# Designing a nanobody against a DUF3783 protein

A lone tryptophan sits in a loop of the target, a DUF3783 domain-containing protein, amid helices and strands that mix hydrophobic and charged side chains.

Target sequence: MREMVLYYNTVQNPNVAKLKGVLVRMGVRIKNITPEQVTQTVGYLAGIEGYPESEIPEVLPVIEEEMLVMRGFTSRRMDELLMNLRKAGVPKIALKAVVTESNCGWSFYHLYEEIREEHKKMSL

Starting nanobody: EVQLQASGGGFVQPGGSLRLSCAASGSTFSDYYMGWFRQAPGKEREFVSAISDTGGGRSYYADSVKGRFTISRDNSKNTVYLQMNSLRAEDTATYYCAPLLNFSSGLGPSYWGQGTQVTVSS

Backbone model:
Amino acid sequence: MREMVLYYNTVQNPNVAKLKGVLVRMGVRIKNITPEQVTQTVGYLAGIEGYPESEIPEVLPVIEEEMLVMRGFTSRRMDELLMNLRKAGVPKIALKAVVTESNCGWSFYHLYEEIREEHKKMSL
Amino acid sequence: EVQLQASGGGFVQPGGSLRLSCAASGSTFSDYYMGWFRQAPGKEREFVSAISDTGGGRSYYADSVKGRFTISRDNSKNTVYLQMNSLRAEDTATYYCAPLLNFSSGLGPSYWGQGTQVTVSS
Repeated sequence: MREMVLYYNTVQNPNVAKLKGVLVRMGVRIKNITPEQVTQTVGYLAGIEGYPESEIPEVLPVIEEEMLVMRGFTSRRMDELLMNLRKAGVPKIALKAVVTESNCGWSFYHLYEEIREEHKKMSL
Repeated sequence: EVQLQASGGGFVQPGGSLRLSCAASGSTFSDYYMGWFRQAPGKEREFVSAISDTGGGRSYYADSVKGRFTISRDNSKNTVYLQMNSLRAEDTATYYCAPLLNFSSGLGPSYWGQGTQVTVSS
């Protein structure tokens, strides 16, 4: 299983280039998630067999926060990624997740809602 | 690779106290939330408590343990703790610690480590 990151960000800044540089150096595939794709399933976006593309609704929900979702990482490689991002000066990304069996069928937007709410609870 | 060593379990009477420790290896401990989970025989593993990645961060508790358990961490020692007071028979379980990225419904951490047995008996 190849290592992949689903990356969502609508704001261009120098930290994006640093983050992508780390991913390229580590040999991690990058899937840039667009605002039109937020209603697709996590499994579809991650390229997992059995998750077909969904129809795009007329009204799309909006994600305004950076997200980093990891697929195919071992614990060691996840530790390495987080350490390399820190060393490169990339600020900690609040909304991070891994692709799991339980969340593959969720829309990317649903994943966003779940981790955002949990992050708010832990940050008070 | 992060390695986890949970300890501090044992036998205790109802109303007693225990302090669990979980030492982690690796330089990225401070990049993770840390959580405690427990599993009683024949039951699903359930969430107990979590603490954010910084020393000034927040803690969260399952309703069944609020007011009785206190989670803390020492990032300089790569260690998370669970102080368990006013223990009840229903707290009997194997307790596990795990690194977390978040609490999404993927509350299954990537590595569970070895658990420590807590037995509360009258």

All structures and binding outcomes here are computed, and none is backed by experiment. Residues are numbered sequentially along each chain. Each variant is made from the current lead, the best design so far, which is at first the starting nanobody.

## The three binding loops

What verdict would you give D31P for binding the target?

Prediction: Unfavourable; binding goes down. Proline removes a charge from CDR1 and restricts its backbone, but neither version docks convincingly, so the cause is uncertain.

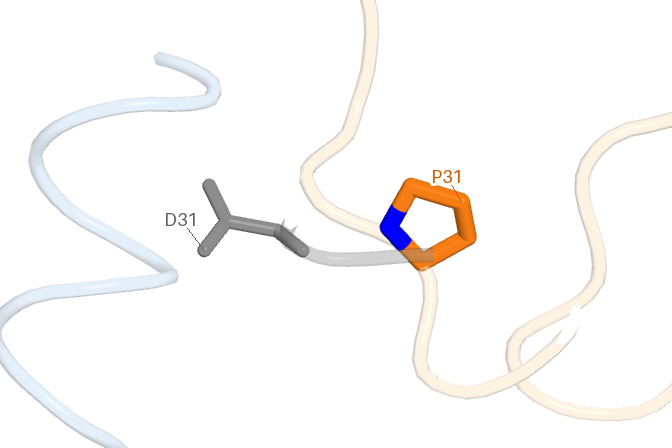
D31P is shown with the old binder overlaid on the new pose, the old side chain gray and the new one orange; target residues, blue in close-ups, are too distant to appear. Dashes in these pictures mark polar contacts in a single prediction; the text follows the consensus of the predictions, so the two can differ.

If Y33P were the only difference from the current lead, would binding remain the same?

Prediction: No, it would decrease. Losing the aromatic ring or stiffening CDR1 could be responsible; no reliable pose shows which.

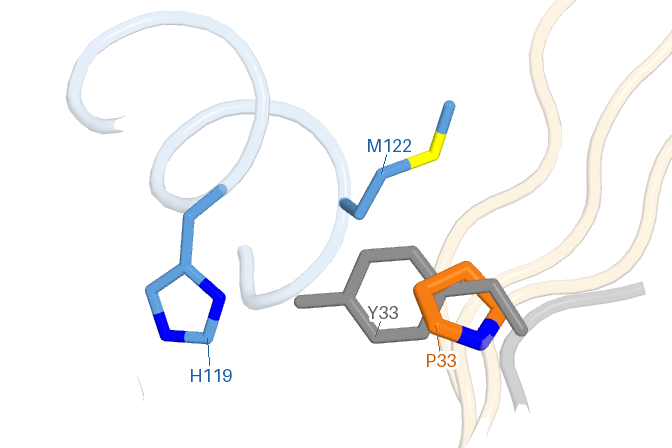
Y33P is shown with target H119 and M122.

Assuming the R58F variant were built, would it beat the current lead?

Prediction: Probably not; they'd be about even. Trading a positive charge for an aromatic ring in CDR2 leaves the nanobody's placement unresolved.

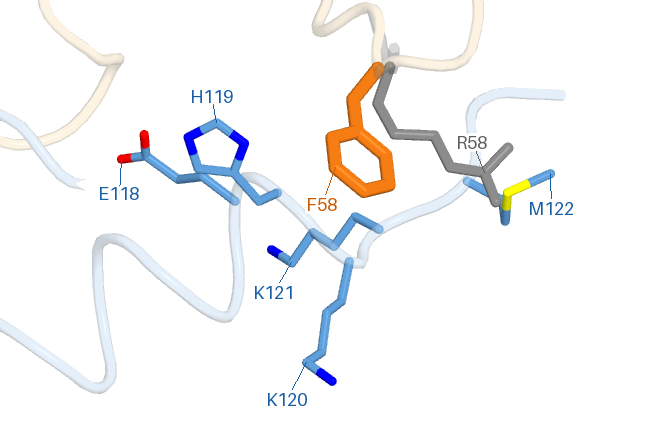
R58F is overlaid on the old binder beside target E118 through M122.

Is F103D expected to enhance or reduce affinity?

Prediction: It is expected to reduce it. An acid may be a poor substitute for this hydrophobic CDR3 ring, though there are no dependable contacts to confirm that.

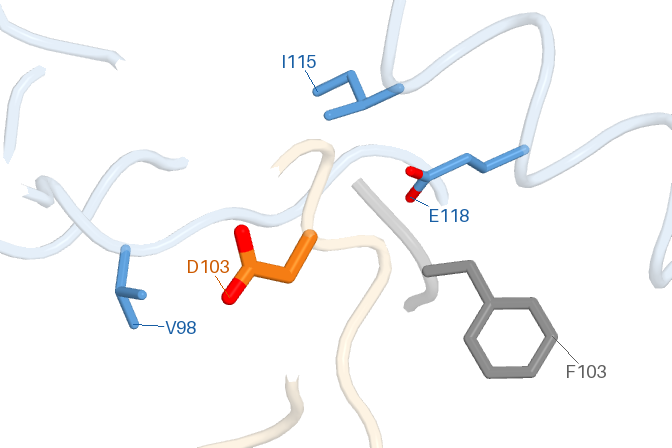
F103D is overlaid on the old binder beside target V98, I115 and E118.

Which word fits the R58M variant's binding: stronger or weaker?

Prediction: Neither; about equal. Flexible methionine settles the pose no better than phenylalanine does at this CDR2 position. The starting nanobody remains the current lead.

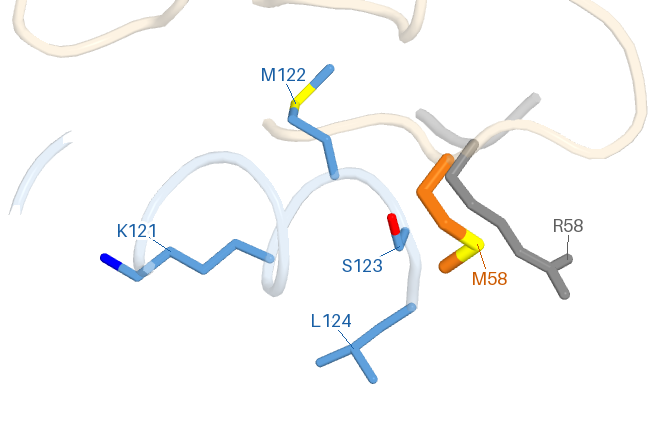
R58M is shown with target K121 through L124.

## CDR3 and its neighbours

What is your verdict on T28I together with S104W?

Prediction: Neutral; binding is roughly flat. In CDR1, I28 rests against target D79 and M83, while W104 in CDR3 meets target E114. These contacts bring no clear gain, and neither change is kept.

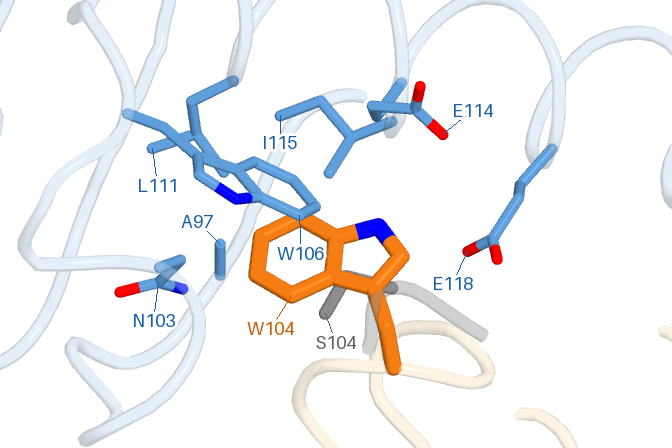
S104W is overlaid on the old binder amid target residues including W106, E114 and E118.

If S105T were the only change, would binding remain the same?

Prediction: No, it would increase greatly. Where the serine version has no settled pose, T105 nestles against target W106, L111 and E114, and its backbone hydrogen-bonds to target N103. Threonine's extra methyl group probably fills this partly hydrophobic niche, and its branching may steady CDR3. This variant becomes the current lead.

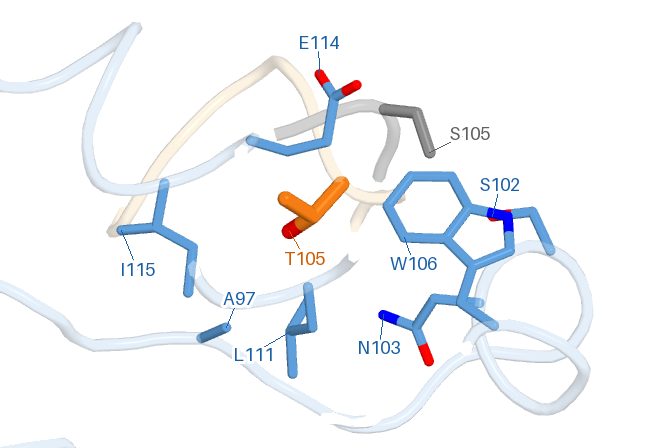
S105T is shown amid target residues including N103, W106, L111 and E114.

Would a variant built with G56M, S110L and Y111T beat the current lead?

Prediction: Most likely, yes. In CDR2, M56 grazes target M122 and S123, where glycine grazes L124. In CDR3, position 110 loses its backbone hydrogen bond to target S75, and T111 bonds to S75 but lacks tyrosine's packing there and its bond to target R76.

The benefit may be indirect: binder S52 gains packing and a hydrogen bond with target M122, and binder R58 pairs backbones with target K121, although some packing is lost elsewhere. No single change can take the credit, and all three carry forward.

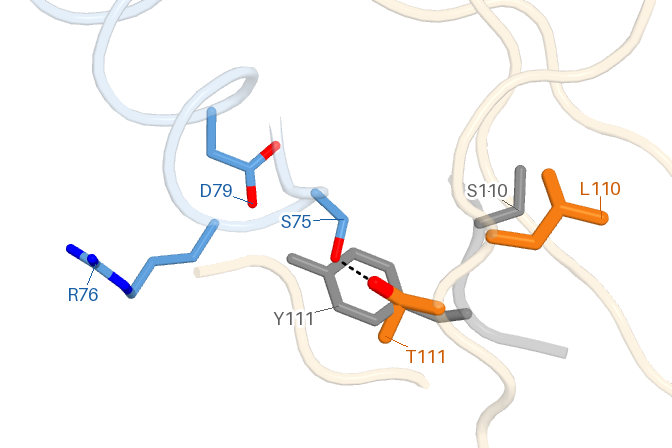
Y111T and S110L are shown with target S75, R76 and D79.

Are S52N, G106R and L107Y together affinity-enhancing or affinity-reducing?

Prediction: They are expected to be strongly reducing. N52 keeps serine's contacts with target M122. R106 bonds to target S102, which glycine only brushes, and Y107 loses leucine's light touch on target V98. Elsewhere, binder T105 and R58 lose their backbone bonds to target N103 and K121, and binder Y33 comes off target E118. The added bulk may displace the loops, and the variant is set aside.

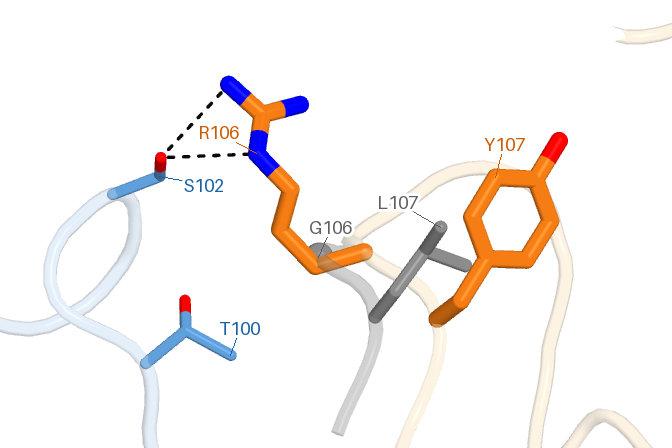
G106R and L107Y are shown with target T100 and S102.

Pick a word for binding with S104G and T105S: stronger or weaker?

Prediction: Much weaker. Binder S104 grips target E118 through both backbone and side chain and also bonds to the backbone of target E114; glycine keeps only its backbone bond to E118. Binder T105 fits against target W106, L111, E114 and I115, whereas serine merely skims W106 and E118. This agrees with the methyl group's apparent value, though both changes may contribute. Neither is kept.

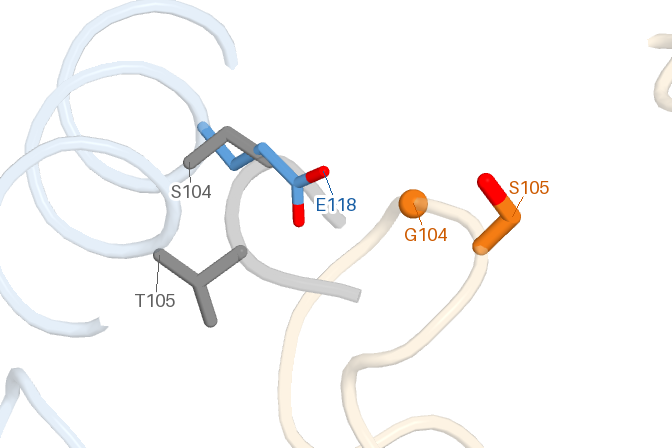
T105S and S104G are overlaid on the old binder beside target E118.

## The target's C-terminal helix and the S75 region

How would you judge Y33N for binding the target?

Prediction: Unfavourable; binding drops. The CDR1 tyrosine lies against target E118 and M122, while asparagine makes no lasting contact, probably because it is too short. Hydrogen bonds from binder S52 and R58 to the same helix also disappear. Y33 stays.

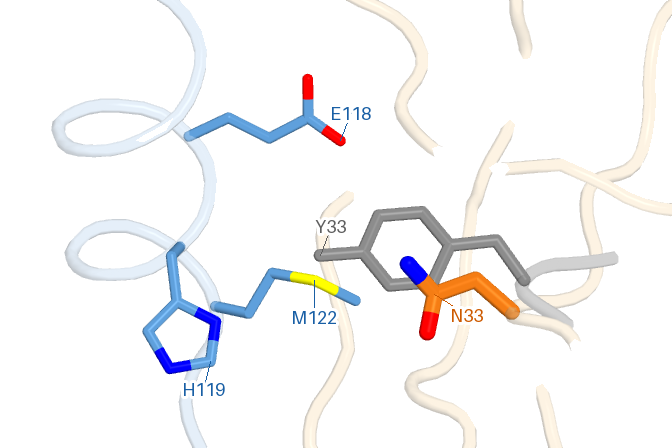
Y33N is shown with target E118, H119 and M122.

If M56G and F103Y were the only differences from the current lead, would binding hold steady?

Prediction: No, it would fall sharply. Glycine gives up methionine's faint contact with target M122 and S123. Y103 keeps the backbone bond to target E118 and adds packing on E118 and M122, while binder S52 loses its bond to M122. Tyrosine's hydroxyl may be hard to accommodate, but the contacts do not clearly explain so large a loss. The pair is dropped.

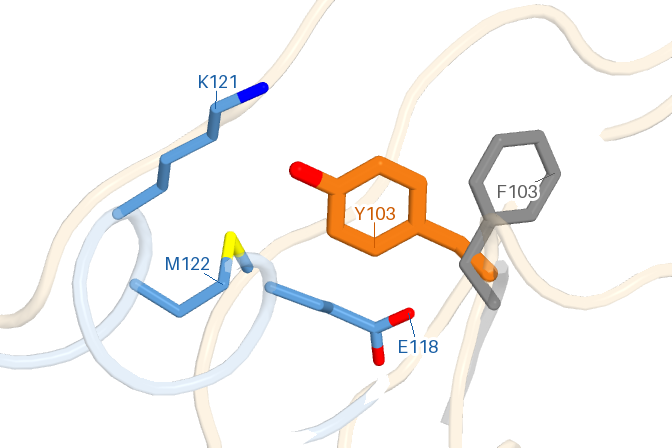
F103Y is shown with target E118, K121 and M122.

Assuming M56G were built alone, would it beat the current lead?

Prediction: Probably not; they'd be about level. The light contacts of M56 vanish, and binder R58 shifts its backbone bond from target K121 to M122. Methionine stays but appears dispensable, which points to F103Y as the main liability in the previous pair.

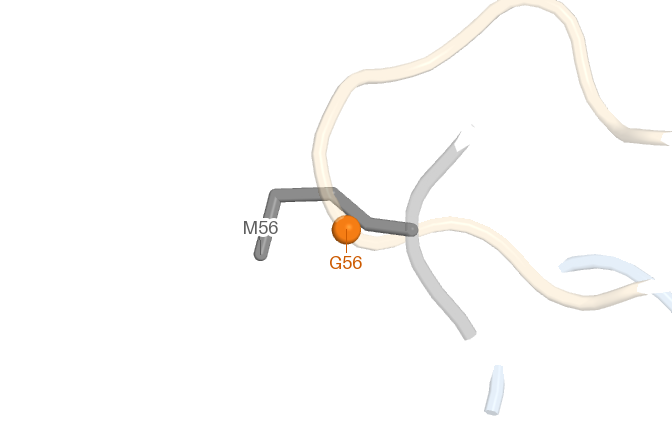
M56G is overlaid on the old binder, with no target residue near enough to draw.

Would you expect S52G with T111Y to enhance or reduce affinity?

Prediction: The pair is expected to enhance it. G52 only brushes target M122, giving up serine's hydrogen bond and packing. The restored Y111 replaces threonine's bond to target S75 with packing there and a bond to target D79.

Binder Y32 also gains packing on target M78, and binder Y33 and D53 gain bonds to target E118 and S123, respectively, while binder V2 and L101 lose some contacts. Glycine may let the loops resettle, and tyrosine reaches farther, but their effects are not separated. This variant becomes the current lead.

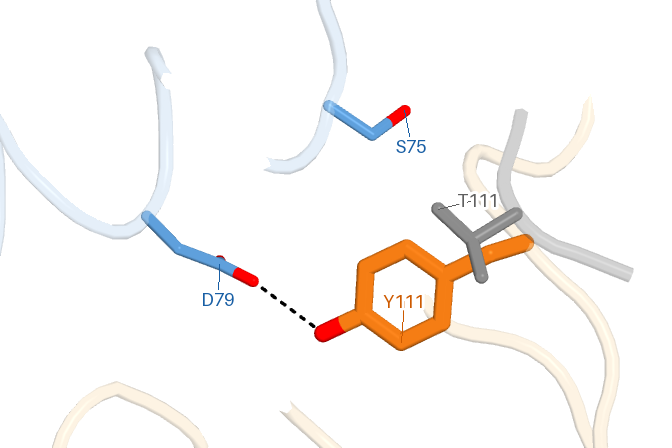
T111Y is shown with target S75 and D79.

Is binding stronger or weaker with Y33R, G52A and S104R?

Prediction: Far weaker. R33 still touches target M122 and bonds to target H119, but loses tyrosine's hold on target E118. A52, like glycine, hardly reaches M122. R104 lacks serine's side-chain bond to E118 and brings a positive charge near target K121. Binder D53 and T54 also lose bonds to target S123. Repulsion and lost hydrogen bonds plausibly share the blame, and none of the changes is kept.

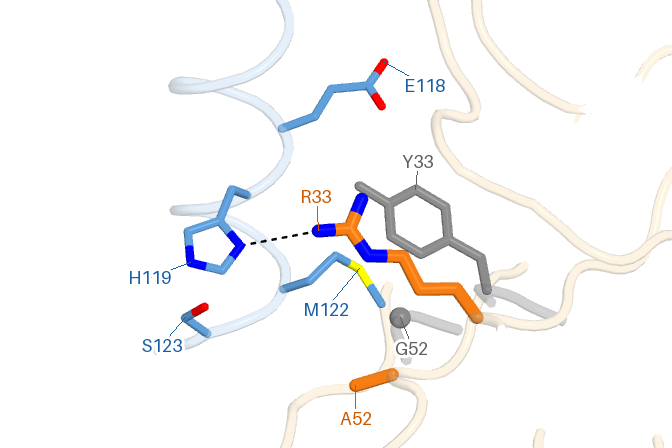
Y33R and G52A are shown with target E118, H119, M122 and S123.

## The interface as a whole

The best design carries S52G, G56M, S105T and S110L. It has a confidently modelled interface and is predicted to bind far better than the starting nanobody.

Final sequence: EVQLQASGGGFVQPGGSLRLSCAASGSTFSDYYMGWFRQAPGKEREFVSAIGDTGMGRSYYADSVKGRFTISRDNSKNTVYLQMNSLRAEDTATYYCAPLLNFSTGLGPLYWGQGTQVTVSS

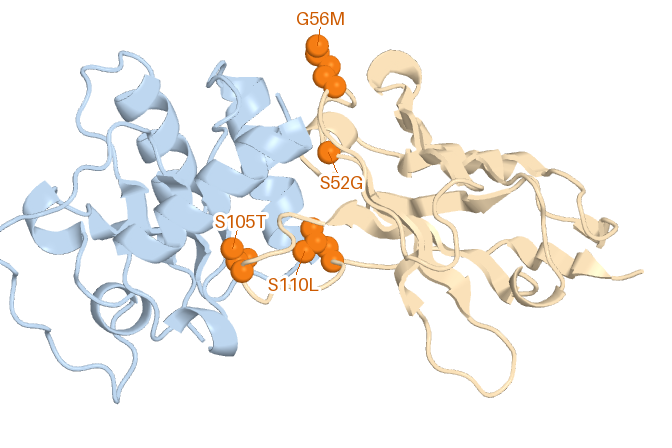
The final complex shows the target in pale blue and the binder in pale orange, with side chains that differ from the start as orange spheres.

Above all, the predictions favor a small, branched threonine at binder position 105, in the niche by target W106 and L111. Beside it, they favor a small hydrogen-bonding serine at 104 and phenylalanine at 103, which join binder Y33 around target E118 and M122. On the other side of the site, binder T28, Y32 and Y111 offer hydroxyl groups to target D79, while the acids D31 and D53 pair with target R86 and K92. Glycine at binder position 52 is favored in combination with Y111, and position 56 accepts either glycine or methionine.

The predictions argue against proline at binder positions 31 and 33, asparagine at 33, and aspartate or probably tyrosine at 103. They also disfavor combinations that trim 104 and 105, enlarge 52, 106 and 107, or put arginines at 33 and 104, the latter close to target K121.